# Designing a nanobody against a Clostridium HugZ family protein

A leucine on one of the target's strands sits at the center of this site, offering both its side chain and its backbone to a binder. A phenylalanine lies nearby, and a helix near the start of the chain adds charged residues. The target is a HugZ family protein from Clostridium, possibly just one domain of it, and the binder is a nanobody.

Target sequence: MENLIKNNKTLIISSLDKENNAKISYSPFVYMNNKLYIYISKVAEHYNNILNNGNISVMIIEDEKDAKVTFARNRVSFTGKATRIEDDEEIFSEFSKKQGENIMNMLRKMDFNIFEIVIEKGRYVEGFGKAFDIRNENNELILEHVKLDKNHSN

Starting nanobody: QVQLVESGGGLVQTGDSLRLSCAASGRTGSLSIMGWFRQAPGKERELVAAIIIDINVLYYADFAKGRFTISRDNAKNMLYLRMSSLKPEDTAVYYCAAGVEGKSLGNMKNADYWGQGTQVTVSS

Folding the sequences together gives this model.
């Protein structure tokens, strides 16, 4: 799980439009204090989707080229509540470390805003047989092993 | 390169609480995961709880949920296990364990570093 968060610069977002249609997008992100932060342009469709309905899911997934088995890529998904927040220098410092100072300095001069994602729950999968549910208790993320039987049914 | 020393074990009564400590020394900056294992007589060693250090994500075995709390003091390089509502079946030797980069929750049984263990005995 830690390597997924460290080695990926972007995450995939599922949001709803005004008509409740599912939309897929992606964003630069940072993980900080058991929360996720994304940086979204005001002109992008997902900006308005997330602003109007902050109930979203996100996924961080191992690149296909790095996977030992393409059908068993390591991945983590989170369901959470996204809210737009004011600019914050500590959060930008983390973005600059992860994405690069020059790129972040350029983006800050444009029409971008930070969204804070409070994680409600998630799921981490490692290979075929190792799955964990993720709970949030008082801003502590707790993994719980999911026992999969051989029939995948139950 | 890393030494782990457990303390805080002992004899207690059913329903009591106990806090185990694990002091980590040496090249602790290389550690990515820490946790507690236990081994009862005649049984296999089993994972009790773990912390993924850099992202501060916790894990608890089913038997530990709601009764045990794992925590870490970064400044002191200490790992703790607070055990409450202890039962006779919690009687075991408790081991502190740590892994470097590449170790995960799924392969924690093969952790890079182990303490010597501390005995916990819960009487009726």

All structures and binding changes here come from computer prediction, with nothing measured in the lab. Numbering runs sequentially along each chain, without an antibody scheme.

The binder's CDR2 loop makes most of the starting contacts. Its Ile55 and Val57 rest on hydrophobic target residues, while the backbone of its Leu58 hydrogen-bonds to that of target Leu141 and Leu143, the central leucine. Mutations are always in the binder, and each candidate is built on the running best and compared with it.

## The strands and the neighboring loop

The first candidate combines L58F and Y59F in CDR2 with L105M in CDR3, and it is predicted to bind more weakly. Phe58 keeps leucine's contacts, and Phe59 adds packing against target His145. Met105 still reaches target Phe132 but no longer Leu143. These small differences do not identify a cause, and the starting design remains the running best.

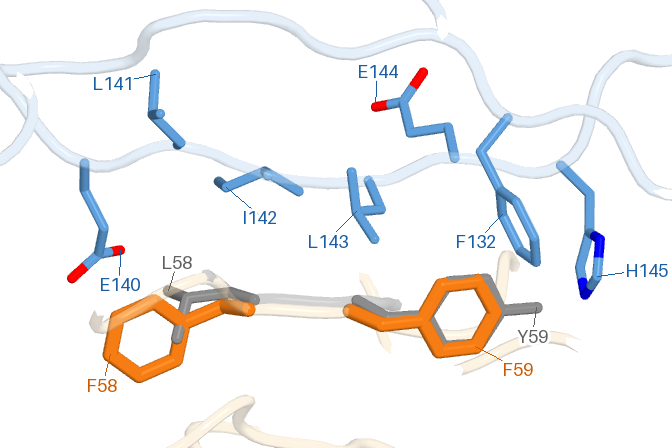
L58F and Y59F near target Phe132 and Glu140 through His145, with old side chains gray, new ones orange and target residues blue. In every panel, a dashed line is a polar contact in that particular model; the description keeps to bonds found in a majority of the models.

S104T, in CDR3, ranks about the same and is not kept. Serine only grazes target Glu126, whereas threonine packs against it and forms a hydrogen bond. An added contact need not bring a predicted gain.

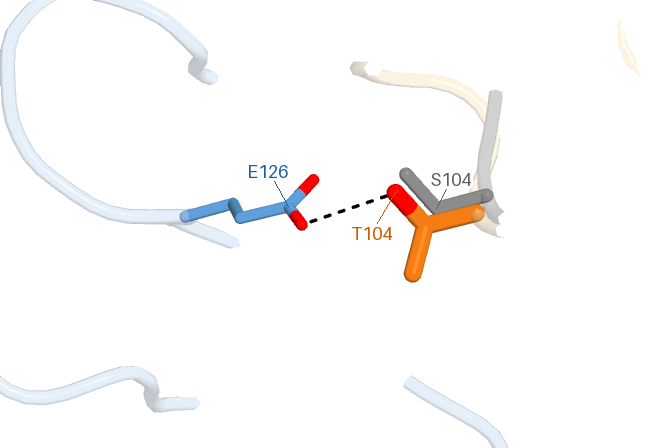
S104T beside target Glu126.

With Y59M, predicted binding is again essentially unchanged, and tyrosine stays. Methionine gives up target Leu143 but holds on to Phe132, which suggests that a flexible nonpolar chain can stand in for the ring.

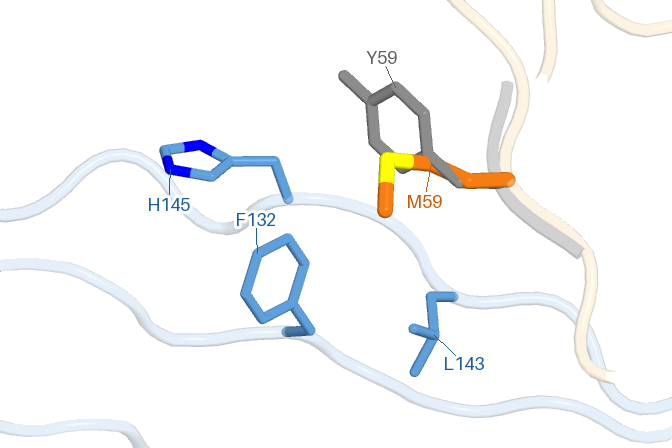
Y59M with target Phe132, Leu143 and His145.

L58M ranks lower and is dropped. The backbone hydrogen bonds survive, but the side chain stops packing on target Glu140 and Ile142. The binder's framework residue Lys65 also loses its salt bridge to target Glu144. Leucine's branched shape probably fits this strand better.

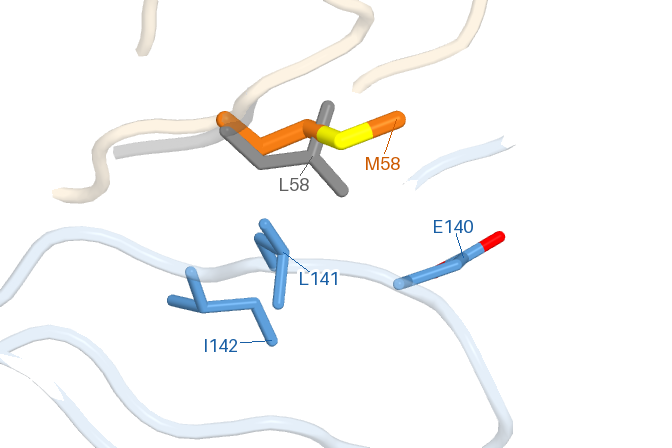
L58M along target Glu140, Leu141 and Ile142.

Pairing I52L in CDR2 with G106T in CDR3 gives a candidate predicted to bind more tightly, and it becomes the running best. Gly106 merely brushes target Lys130. Threonine hydrogen-bonds to Glu126 and packs against it, Lys130 and Phe132, as suits a side chain with both a hydroxyl and a methyl group.

Meanwhile, Leu52 leaves target Glu2 for a faint contact with Leu143. Binder Asp54 gains a backbone hydrogen bond to Glu2, and binder Asp62 loses its salt bridge to target Lys147. Thr106 is a plausible source of the gain, but neither mutation is tested alone.

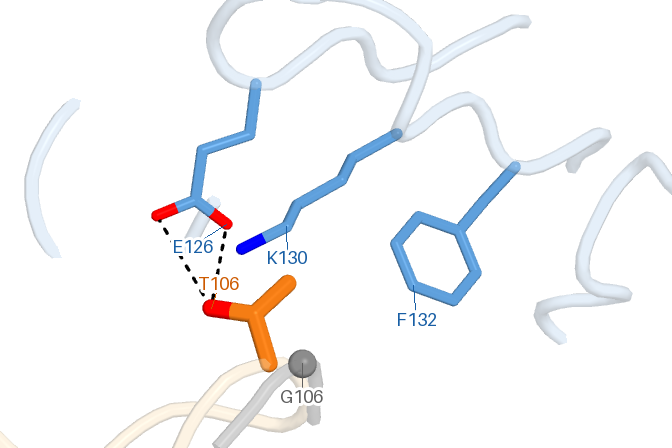
G106T among target Glu126, Lys130 and Phe132.

S32Y in CDR1 together with L58I ranks lower, so neither is adopted. Where serine hardly reaches the target's helix, Tyr32 packs on Glu2 and hydrogen-bonds to Lys6. Ile58 keeps the backbone pairing but loses packing on target Glu140, much as methionine does. Binder Asp62 regains its salt bridge, while Asp54 loses one with Lys6. The loss at position 58 may outweigh the new contacts.

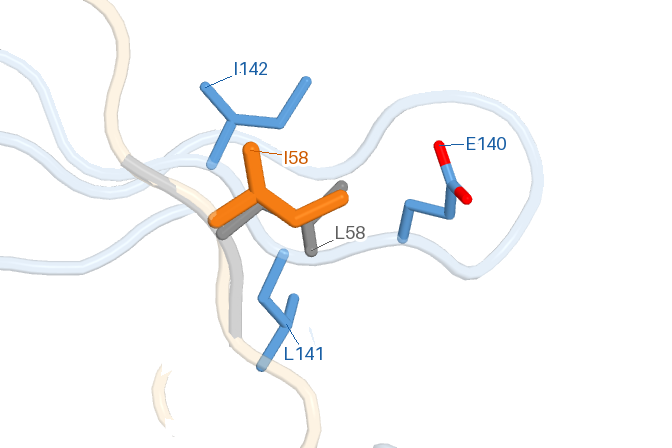
L58I along target Glu140, Leu141 and Ile142.

## The helix and the CDR loops facing it

D54R is predicted to bind more tightly and takes over as the running best. Aspartate in this CDR2 position pairs with target Lys6 but puts a negative charge beside Glu2. Arginine reverses the arrangement, forming a salt bridge with Glu2 while lying near the like charge of Lys6. Binder Tyr59 also gains packing and a hydrogen bond with target His145. Relieving the repulsion with Glu2 appears to be worth the trade.

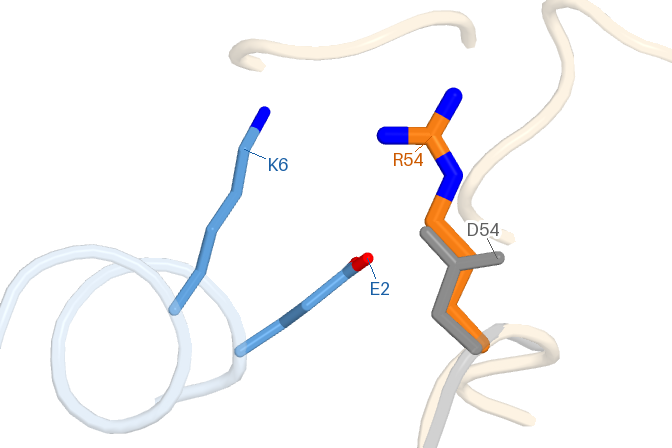
D54R near target Glu2 and Lys6.

A candidate carrying R54T and I55G ranks far lower and is discarded. The prediction cannot place it reliably, so its contacts are unknown. In the running best, Ile55 packs against target Met1, Glu2, Ile5 and Tyr31. Glycine removes that side chain and loosens the backbone, a likely cost, although the Arg54 charge goes at the same time.

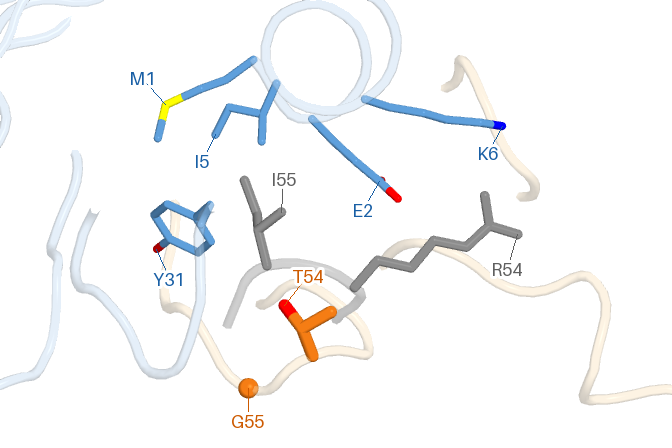
I55G and R54T laid onto the earlier design's pose, with target Met1, Glu2, Ile5, Lys6 and Tyr31.

R54F with T106I is predicted to bind more weakly, leaving the running best in place. Phe54 packs on target Glu2 and Lys6 and makes a backbone hydrogen bond to Glu2, but cannot form a salt bridge. Ile106 packs well yet has no hydroxyl for target Glu126, and binder Tyr59 loses its hydrogen bond to His145. Extra nonpolar contact seemingly fails to replace these polar interactions.

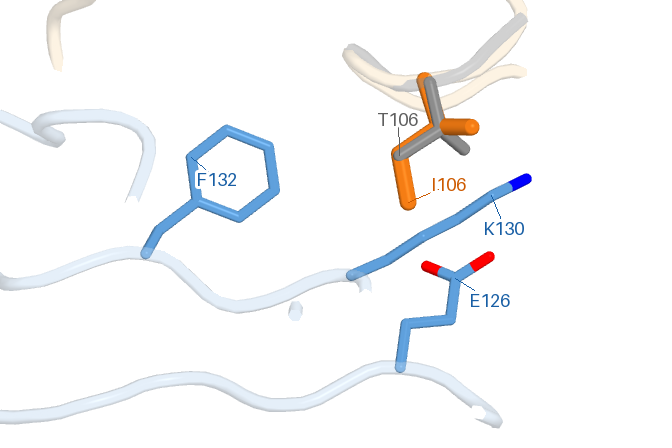
T106I among target Glu126, Lys130 and Phe132.

## Around Phe132 and Leu143

The combination of N56H in CDR2 with V100G and L105V in CDR3 ranks higher and becomes the running best. Asn56 only skims target Asn34, while histidine hydrogen-bonds to Glu140. Position 100 has no stable target contact before or after. Val105 keeps target Phe132 and releases Leu143, and binder Tyr59 loses touch with His145. The new hydrogen bond may help, but the credit belongs to the set.

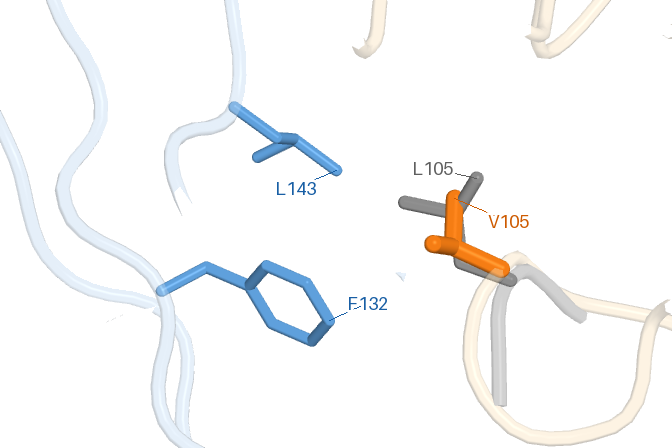
L105V with target Phe132 and Leu143.

Predicted binding is far weaker with L52F, R54K and V105G, and the candidate is set aside. Phe52, like leucine, makes only slight contact. Lys54 packs on target Glu2 without a salt bridge, despite its positive charge, and Gly105 loses Phe132. The whole pose shifts, breaking the links from binder Lys65 to Glu144 and from Thr106 to Glu126. Any of these mutations could contribute.

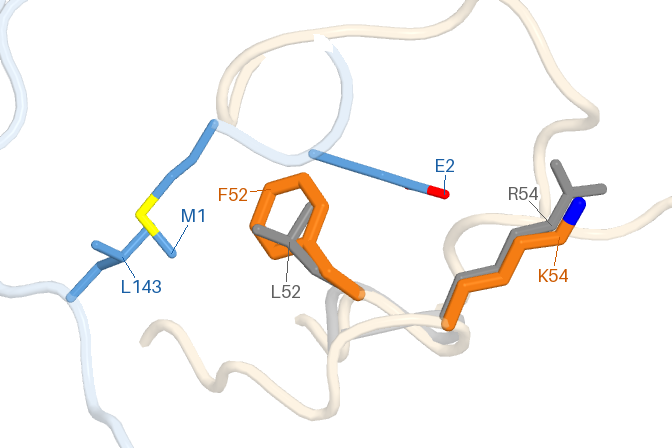
R54K and L52F near target Met1, Glu2 and Leu143.

R54V, G102D and T106S together rank about level with the running best, which stays. Val54 exchanges the salt bridge to target Glu2 for a backbone hydrogen bond, and Asp102 loses glycine's faint contact with Asn3. Ser106 gives up packing but keeps the hydrogen bond to Glu126. Binder Tyr59 and Glu101 pick up contacts with target His145 and Asn3, respectively. Arginine is thus replaceable in this setting, and the hydroxyl at 106 may matter more than the methyl.

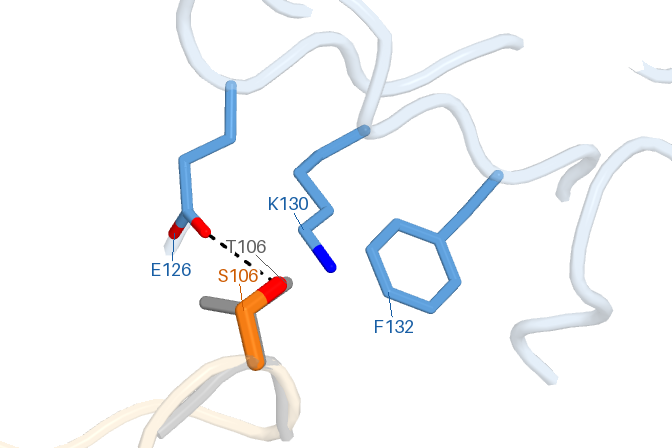
T106S among target Glu126, Lys130 and Phe132.

Y59N is predicted to bind more weakly and is not retained. Asparagine hydrogen-bonds to the backbone of target Leu143 but loses tyrosine's packing on that residue and Phe132. New packing between binder His56 and target Glu140 does not make up the difference. Since methionine is tolerated here, nonpolar contact with Phe132 looks like the important feature.

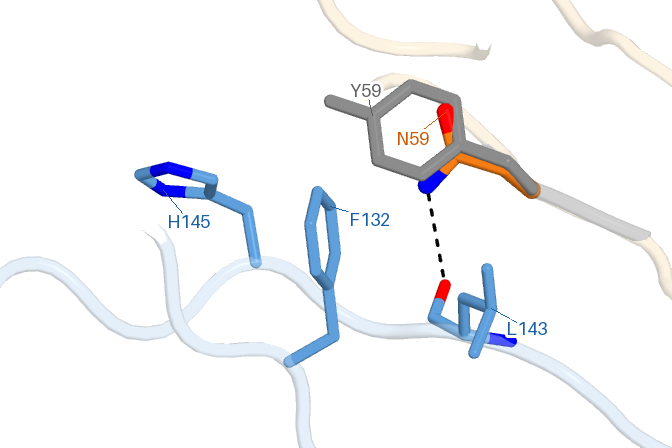
Y59N with target Phe132, Leu143 and His145.

## CDR3 and the helix

E101P with G102D leaves the ranking about where it is, and neither carries forward. Proline replaces the salt bridge from Glu101 to target Lys6 with a backbone hydrogen bond to Asn3. Asp102 again finds no steady partner, while binder Tyr59 gains packing on target His145. The Lys6 salt bridge appears dispensable here.

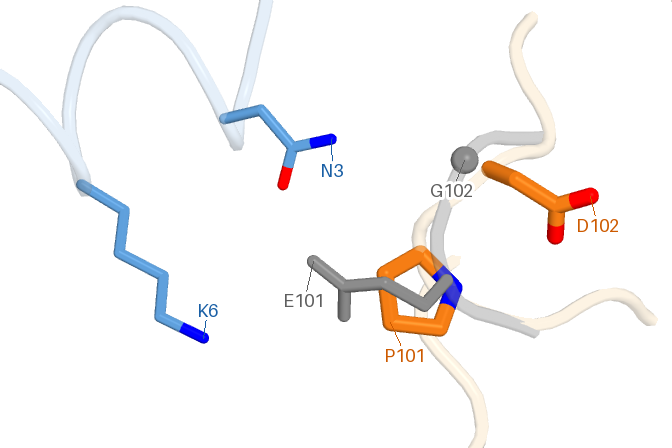
E101P and G102D near target Asn3 and Lys6.

A candidate with I55L, E101K and T106E ranks lower and is not adopted. Leu55 keeps isoleucine's contacts and adds target Ile5, and binder Leu52 now packs on Met1. Lys101 loses the salt bridge and would be repelled by target Lys6. Glu106 still packs on Lys130 and Phe132, but trades the hydrogen bond to Glu126 for a like charge. The charge changes are the likelier explanation, though neither is isolated.

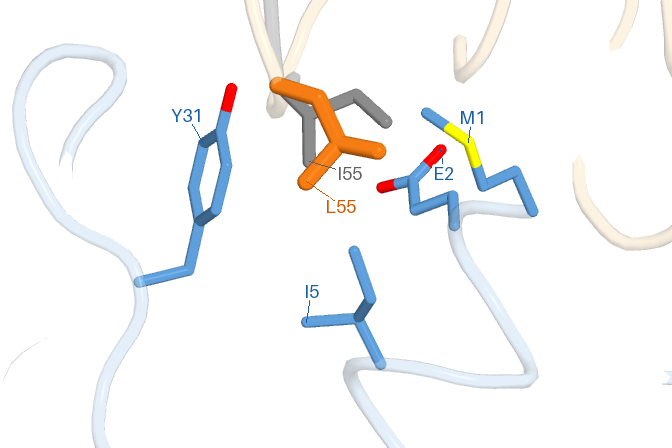
I55L against target Met1, Glu2, Ile5 and Tyr31.

## What this target wants

The best design carries I52L, D54R, N56H, V100G, L105V and G106T. It ranks far higher than the start, with a confidently predicted interface.

Final nanobody: QVQLVESGGGLVQTGDSLRLSCAASGRTGSLSIMGWFRQAPGKERELVAAILIRIHVLYYADFAKGRFTISRDNAKNMLYLRMSSLKPEDTAVYYCAAGGEGKSVTNMKNADYWGQGTQVTVSS

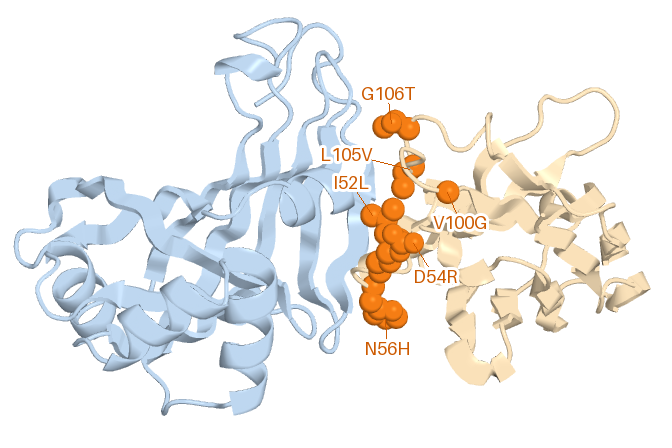
The final complex, with the target pale blue, the binder pale orange and side chains that differ from the start shown as orange spheres.

The predictions favor a CDR2 that pairs its backbone with target Leu141 and Leu143, with leucine at binder position 58. Nonpolar side chains at 55 and 57 cover target Met1, Tyr31 and the strand leucines. Target Phe132 is best served by tyrosine or methionine at 59 and, probably, a modest nonpolar side chain at 105.

Around this core, the favored designs place arginine at 54 beside target Glu2 and a small hydroxyl side chain at 106 for Glu126. His56 and Lys65 complement target Glu140 and Glu144, although their separate contributions are untested.

The predictions argue against aspartate at 54, methionine at 58 and asparagine at 59. With less certainty, because these changes come in combinations, they also disfavor phenylalanine or isoleucine at 58, glycine at 55 or 105, and losing the hydroxyl at 106.